# Nanobody mutations against a thioredoxin-like protein from Thiohalophilus

Target, the thioredoxin-like protein (possibly one domain of it): MKLQLLIAGQLPSCLETRDVWQSVCAQHGVGLEIIEVEDEHGQAMIDKLGIKSFPVLLADGKIRAVGRPDPQHAADILQNLLIS

Starting binder, a nanobody (VHH): QVQLVETGGGLVQAGGSLRLSCAASGNISSAIVLGWYRQAPGKQRELVAAIALFGFTKYADSVQGRFTISRDNAKNAVYLQMNSLTPEDTAVYFCNARFSNANNPGAEEHYWGQGTQVTVSS

Backbone model:
């Protein structure tokens, strides 16, 4: 399972959510790729998936979570994704 | 490198119980998911039960409420308690350990046991 977090770099909500997902993924031994919306890769994902708000978590190229989960909610999301 | 060995299979009458054990020769405490799969003759291998690193579980609909997966990191083992068995549970049961690759997040490693036969007679 390939996890990617798409963020709009300097937004406080994106930075806070990045920190949550990075911590939760590390605790579960799972890799996470951070993708900036301003990069070529980020722009291509926005166009392909019609993404209009940030941050967005993707698993295997599909949107799986949006918004700002707290650490426990993010852990629950991650564990559900791992066993699906 | 991990080697997995299943034990506890056998012949049991319908309504009976069995407990499968999976012993590992390598450390499985960091496996992101441990699971039990089964394959009946002529069918595809299917997930029976999975347990994530911090205890989230998933069960196939057909076994929900009858089967319980557990892990014991101190014993380097994973278990499947099977209750209220029916002939439809007859299959070879396989243990699986899944590891993340931190250097290549899309590339996961799976380790499989050789399987143990479970046969449920009416």
């Amino acid at each position: 399972m390939k996890l990617q977090l798409l963020i709009a770099g300097q937004l406080p909500s994106c930075l806070e959510t990045r920190d949550v997902w990075q911590s939760v993924c590390a605790q579960h031994g799972v890799g996470l790729e951070i993708i900036e919306v301003e990069d070529e890769h980020g722009q291509a994902m926005i166009d392909k998936l019609g993404i209009k708000s940030f941050p967005v978590l993707l698993a295997d190229g599909k949107i799986r979570a949006v918004g700002r989960p707290d650490p426990q909610h993010a852990a629950d999301i991650l564990q559900n994704l791992l066993i699906s | 490198q991990v080697q997995l060995v299943e034990t506890g299979g056998g012949l049991v009458q319908a309504g009976g119980s069995l407990r499968l054990s999976c012993a590992a020769s390598g450390n499985i405490s960091s496996a992101i998911v441990l699971g039990w799969y089964r394959q009946a003759p002529g069918k595809q291998r299917e997930l029976v039960a999975a347990i994530a690193l911090f205890g989230f579980t998933k069960y196939a609909d057909s076994v929900q409420g009858r089967f319980t997966i557990s892990r014991d990191n101190a014993k380097n083992a994973v278990y499947l308690q099977m209750n209220s068995l029916t002939p439809e549970d007859t299959a070879v049961y396989f243990c699986n350990a899944r590891f993340s690759n931190a250097n290549n997040p899309g590339a996961e490693e799976h380790y499989w046991g050789q399987g143990t036969q479970v046969t449920v007679s009416s």

The site on the target comprised helix residues Q27, H28, D76, Q79, N80, L82 and I83, strand residues L3, L32 and E33, and loop residues M1, K2, G29, V30, G31 and S84. Numbering runs sequentially along each chain and follows no antibody scheme.

All structures and binding changes came from a computational model that assessed predicted interfaces, and none was measured. Each design was made from the current lead and compared with it. The first lead was the starting nanobody, which could not be placed on the target with confidence.

Design 1. F54Q+K58I, both in CDR2, scored below the starting nanobody. An aromatic ring became a polar amide, and a positive charge became a branched hydrocarbon. Neither version had a reliable binding mode, so contacts could not explain the decline. The pair was dropped.

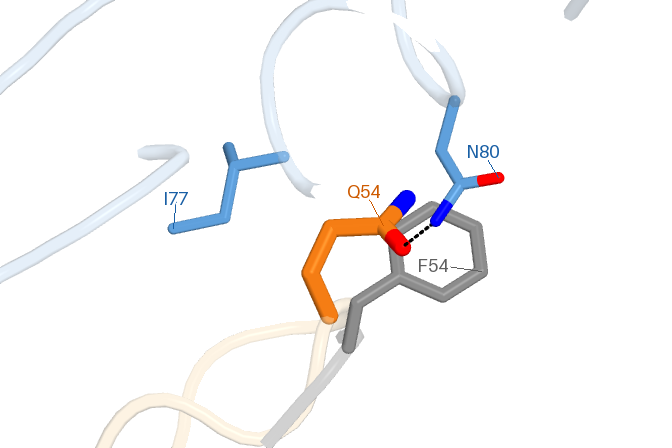
Binder mutation F54Q near target I77 and N80, with the old binder laid onto the new pose, the old side chain in gray, the new one in orange and target residues in blue. Dashes in these pictures mark polar contacts in a single prediction; the discussion ignores those that don't recur across predictions.

Design 2. F56G in CDR2 was predicted to bind more weakly than the current lead. Glycine removed the ring and allowed the backbone more freedom, but the binder's placement stayed uncertain. Simply clearing bulk from this position did not appear to help.

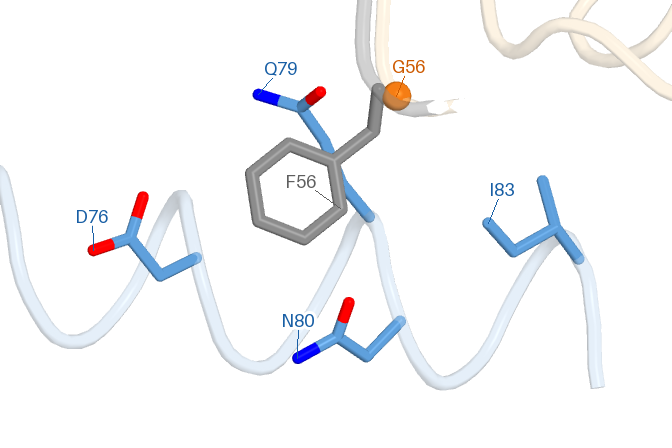
Binder mutation F56G with target D76, Q79, N80 and I83.

Design 3. K58Y was predicted to destabilize the complex. Exchanging the flexible, charged CDR2 lysine for an aromatic residue produced no dependable pose to interpret, and the starting nanobody remained the lead.

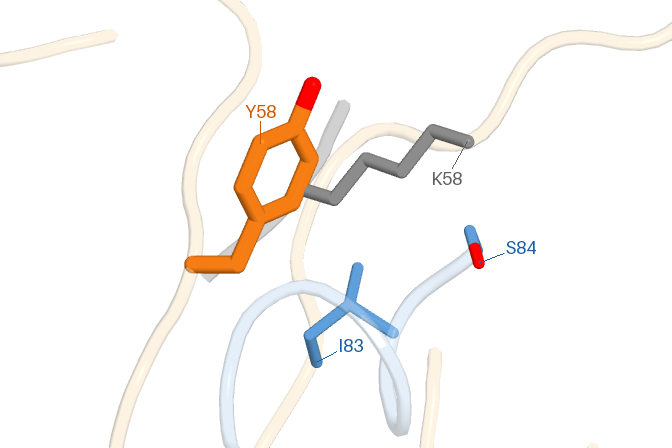
Binder mutation K58Y beside target I83 and S84.

Design 4. F56N was predicted to stabilize the complex and became the current lead. The binder now had a defined pose, in which N56 hydrogen-bonded to target D76 and N80, lay against Q79, and bonded to Q79 through its backbone. A small amide can both donate and accept hydrogen bonds, which probably suited this polar helix face. Neither phenylalanine nor glycine offered that side-chain chemistry.

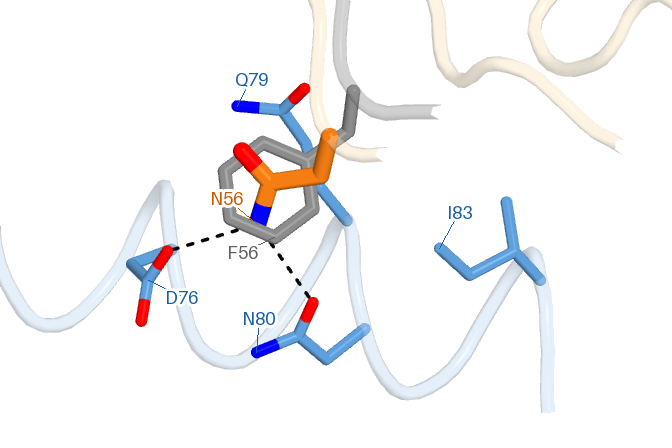
Binder mutation F56N with target D76, Q79, N80 and I83.

Design 5. P105A in CDR3 scored above the current lead and was kept. The proline had rested on target G31, while alanine touched both G31 and the strand residue L32. Opening the proline ring may have let the loop settle against the start of the strand in this background, though such a small contact change was thin evidence for a cause.

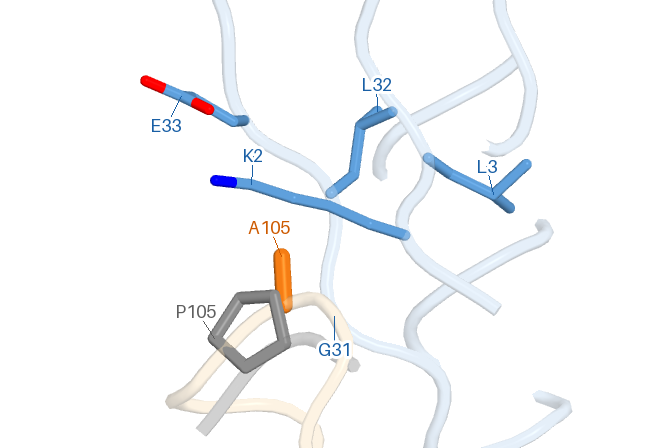
Binder mutation P105A with target K2, L3, G31, L32 and E33.

Design 6. I51L+N104K was predicted to bind more tightly, and both mutations were carried forward. CDR2 residue 51 only grazed target I83, whether isoleucine or leucine, and CDR3 residue 104 made no lasting contact before or after gaining a positive charge. The contacts did not explain the improvement, and neither mutation could be credited alone.

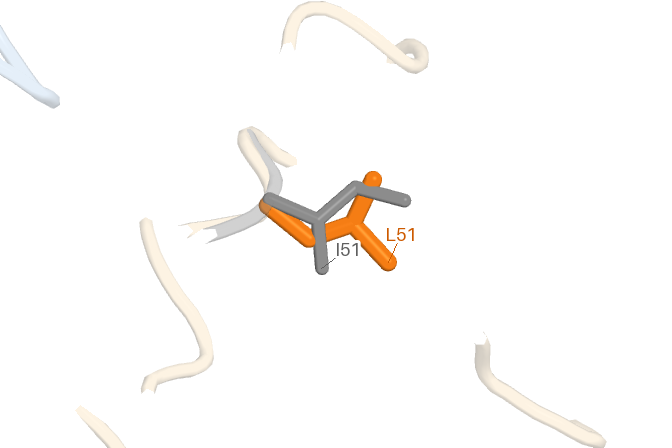
Binder mutation I51L, with no target residue near enough to be drawn.

Design 7. R98A+S100T in CDR3 scored far below the current lead and was discarded. R98 had hydrogen-bonded to the backbone of target L82, and S100 had sat against V30; the variant could no longer be placed reliably. Alanine has neither the reach nor the donor groups of arginine, a plausible cause, but the extra methyl of threonine could also have crowded the target loop.

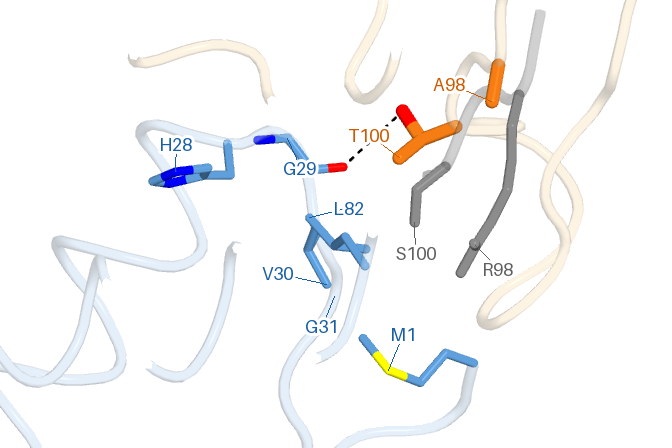
Binder mutations R98A+S100T with target M1, H28, G29, V30, G31 and L82.

Design 8. F54V+T57I in CDR2 was predicted to destabilize the complex greatly, so the lead stood. The F54 ring had lain against target Q27 and H28 while its backbone bonded to Q79, whereas T57 had only brushed I83. No clear pose survived. Valine probably could not cover the surface that the ring had, although an effect of isoleucine at 57 could not be excluded.

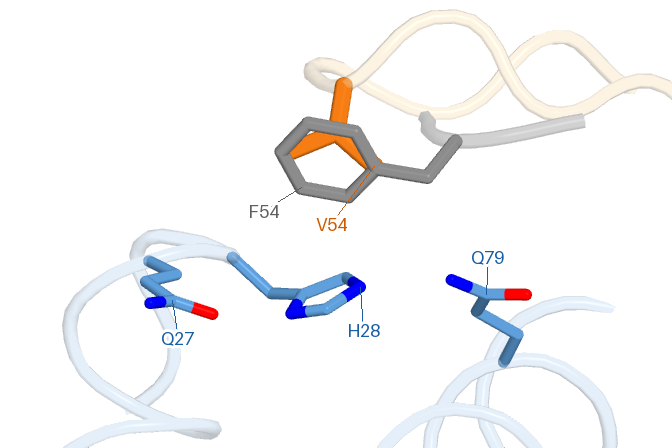
Binder mutation F54V with target Q27, H28 and Q79.

Design 9. With L53Y+N56D, the nanobody was predicted to bind much more weakly, and neither mutation was kept. L53 had contacted target H28, and N56 had bonded to D76, Q79 and N80; the new placement was uncertain. Aspartate would put a negative charge beside target D76 and remove the amide donor, while tyrosine might be too large next to H28. Either could have contributed.

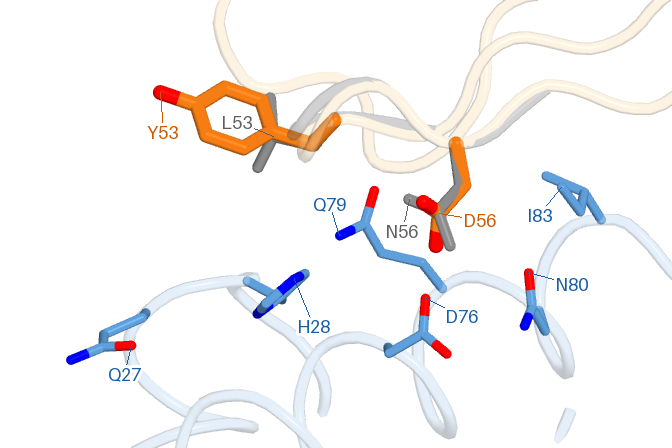
Binder mutations L53Y+N56D, laid onto the earlier design's pose, with target Q27, H28, D76, Q79, N80 and I83.

Design 10. G55Q+A105M scored far below the current lead and was set aside. The backbone of CDR2 G55 had bonded to target Q79, and A105 had fitted against G31 and L32. The variant had no trustworthy pose. Glycine may have allowed a turn that glutamine disfavors, or methionine may have been too long for the space that alanine occupied.

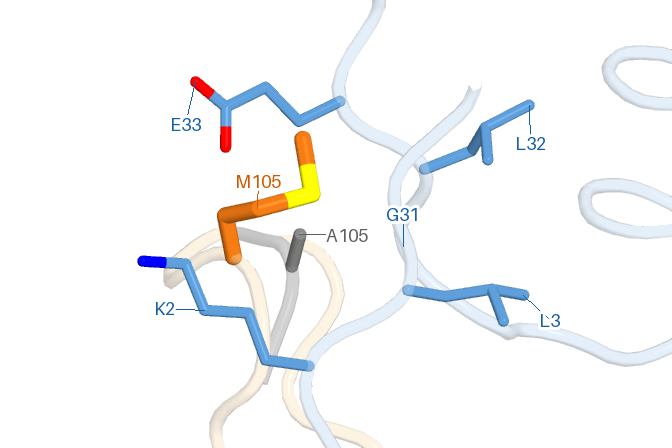
Binder mutation A105M with target K2, L3, G31, L32 and E33.

Design 11. T57Y+A102H was predicted to destabilize the complex severely and was not retained. T57 had been marginal at target I83, but A102 in CDR3 had pressed against G29 and shared a backbone hydrogen bond with it. With both side chains enlarged, the binding mode became unclear. Histidine may have obstructed that close approach, though its effect was not separated from that of the tyrosine.

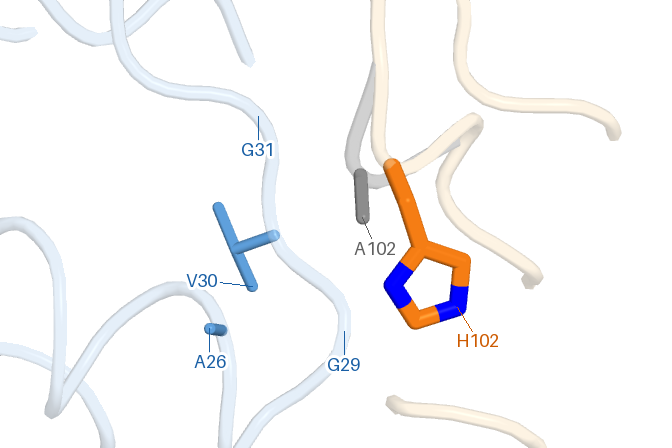
Binder mutation A102H with target A26, G29, V30 and G31.

Design 12. N101L alone was predicted to bind far more weakly and was rejected. N101 had paired backbone to backbone with target G31, whereas leucine held no steady contact. The rest of CDR3 shifted too: A102 lost its hydrogen bond and packing with target G29, and S100 left V30. New bonds from S100 to the target G29 backbone, and between the backbones of binder G106 and target M1, did not compensate. The hydrophobic side chain apparently favored a less suitable loop shape.

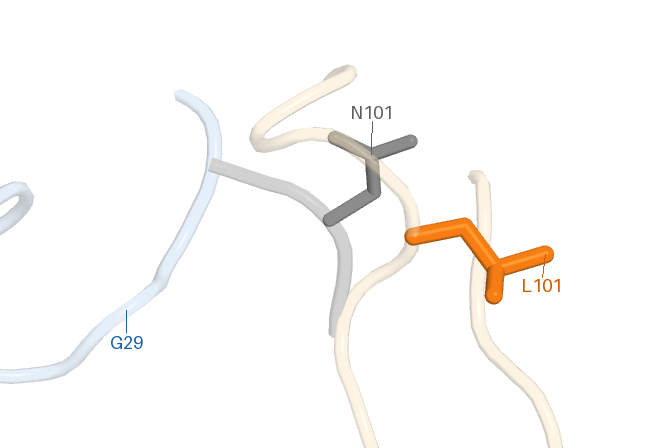
Binder mutation N101L near target G29.

Design 13. A105P, a return to the starting residue, scored about level with the current lead, and alanine stayed. Proline now touched both target G31 and L32, as alanine did, while the backbone bond from binder N101 to G31 disappeared. Alanine's earlier advantage thus seemed to depend on context. The result also suggested that design 12 had suffered from the wider loop rearrangement more than from losing the G31 bond.

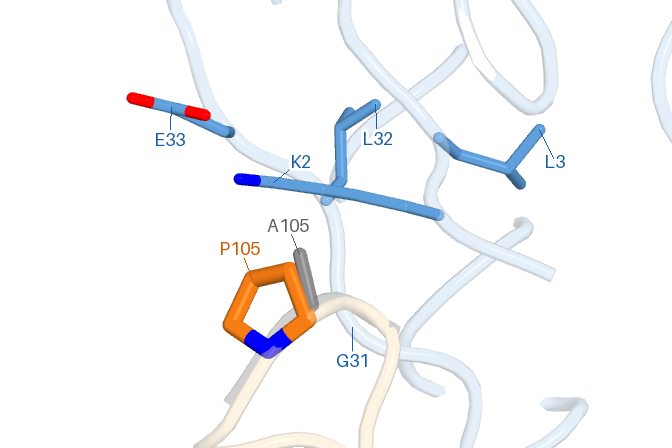
Binder mutation A105P with target K2, L3, G31, L32 and E33.

Design 14. N56Y+K58L scored far below the current lead and went no further. N56 had been bonded to target D76, Q79 and N80, and K58 had lain along I83 and S84. The variant could not be positioned with confidence. An aromatic residue at 56 echoed the starting phenylalanine and probably disrupted the polar contacts, but replacing K58 had also scored poorly in design 3, so both changes were suspect.

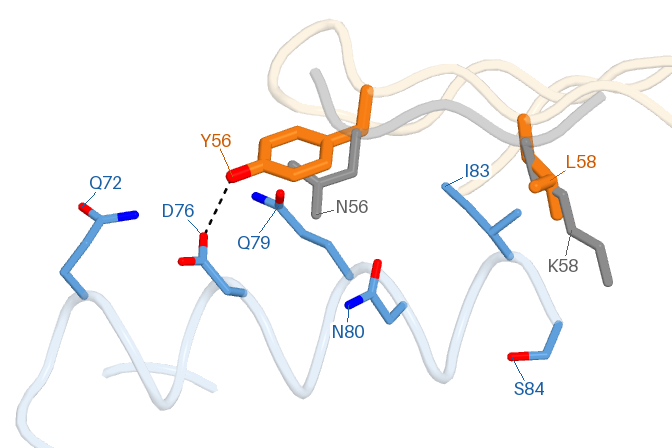
Binder mutations N56Y+K58L with target Q72, D76, Q79, N80, I83 and S84.

Design 15. A105D+E108V in CDR3 was predicted to destabilize the complex strongly, leaving the lead unchanged. A105 had contacted target G31 and L32, and E108 had hydrogen-bonded to the M1 backbone; no convincing pose remained. A valine side chain cannot make that bond, and aspartate would bring a negative charge near target E33. The pair did not reveal which mattered more.

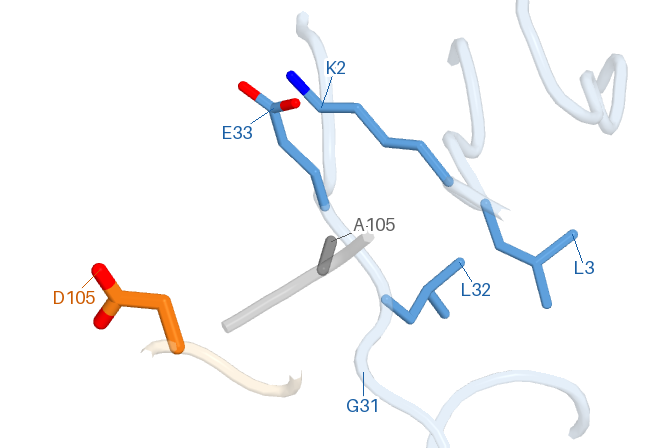
Binder mutation A105D, laid onto the earlier design's pose, with target K2, L3, G31, L32 and E33.

Design 16. S100G+N101D was predicted to bind more tightly and became the current lead. G100 gave up serine's contact with target V30 and only skimmed G29. D101 kept the backbone pairing with G31 and also paired with G29, which lost its backbone bond to binder A102. In addition, CDR1 I32 came against target V30, and A105 reached E33. A flexible glycine next to a short polar residue may have let CDR3 seat more closely, but neither mutation was tested alone.

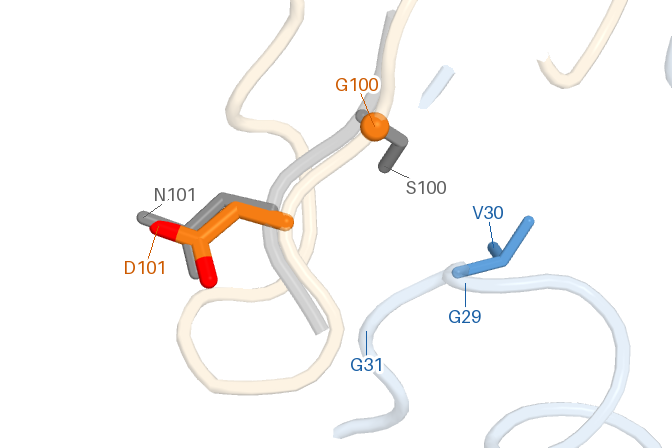
Binder mutations S100G+N101D with target G29, V30 and G31.

Design 17. A102P+A105P left predicted binding essentially unchanged and was not adopted. The prolines preserved the alanines' packing, P102 on target G29 and P105 on G31, L32 and E33, although D101 lost its backbone bond to G29. Compact rings appeared to be tolerated at both positions, and their rigidity may have offset the lost bond.

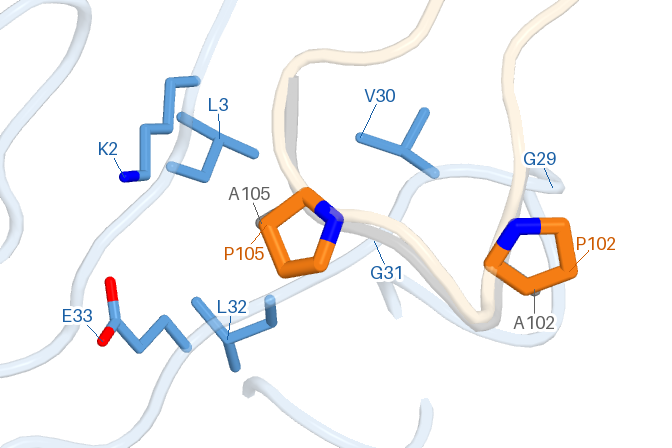
Binder mutations A102P+A105P with target K2, L3 and G29 through E33.

Design 18. A105P by itself scored about the same as the current lead, which was retained. Proline met target G31, L32 and E33 just as alanine had. As in design 13, either compact residue seemed to fit this surface.

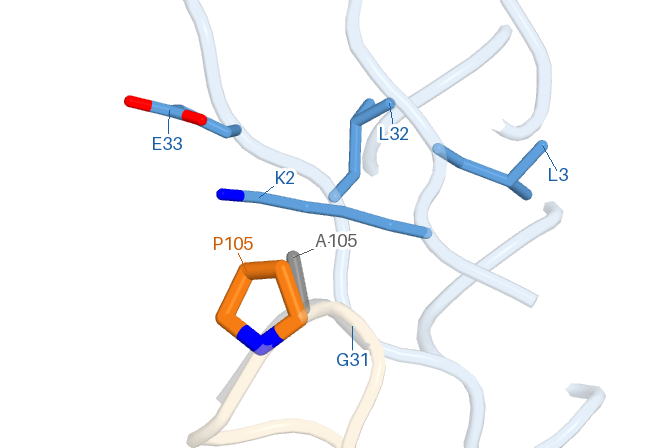
Binder mutation A105P beside target K2, L3, G31, L32 and E33.

The best design overall was design 16, carrying I51L+F56N+S100G+N101D+N104K+P105A. It scored far above the starting nanobody, and its predicted interface was moderately confident.

Final sequence: QVQLVETGGGLVQAGGSLRLSCAASGNISSAIVLGWYRQAPGKQRELVAALALFGNTKYADSVQGRFTISRDNAKNAVYLQMNSLTPEDTAVYFCNARFGDANKAGAEEHYWGQGTQVTVSS

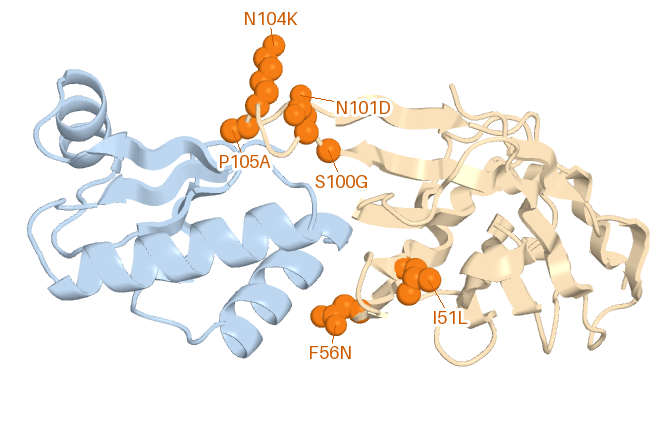
The whole final complex, with the target in pale blue, the binder in pale orange and side chains that differ from the start as orange spheres.

Against the target's helices, the predictions favored a polar center with nonpolar packing around it. The clearest preference was asparagine at binder position 56, bonding to target D76, Q79 and N80. Beside it, binder L53 and F54 covered target H28, F54 also reached Q27, and the backbones of F54 and G55 bonded to Q79. Binder I32, V33 and A50 supplied nonpolar contact around target L82 and I83, and A52 met Q79, though these positions were never varied. Long, charged binder side chains completed the interface: K58 along target I83 and S84, R98 at the L82 backbone, and E108 at the M1 backbone.

Along target G29 to E33, the predictions favored a CDR3 able to approach backbone to backbone, with glycine at 100 together with aspartate at 101, and alanine or proline at 102 and 105. They disfavored glycine or phenylalanine at 56, tyrosine at 58 and leucine at 101. Less firmly, because the evidence came from paired mutations, they argued against negative charge at 56 or 105, bulkier residues at 53, 55, 57, 102 or 105, and shortening F54, R98 or E108.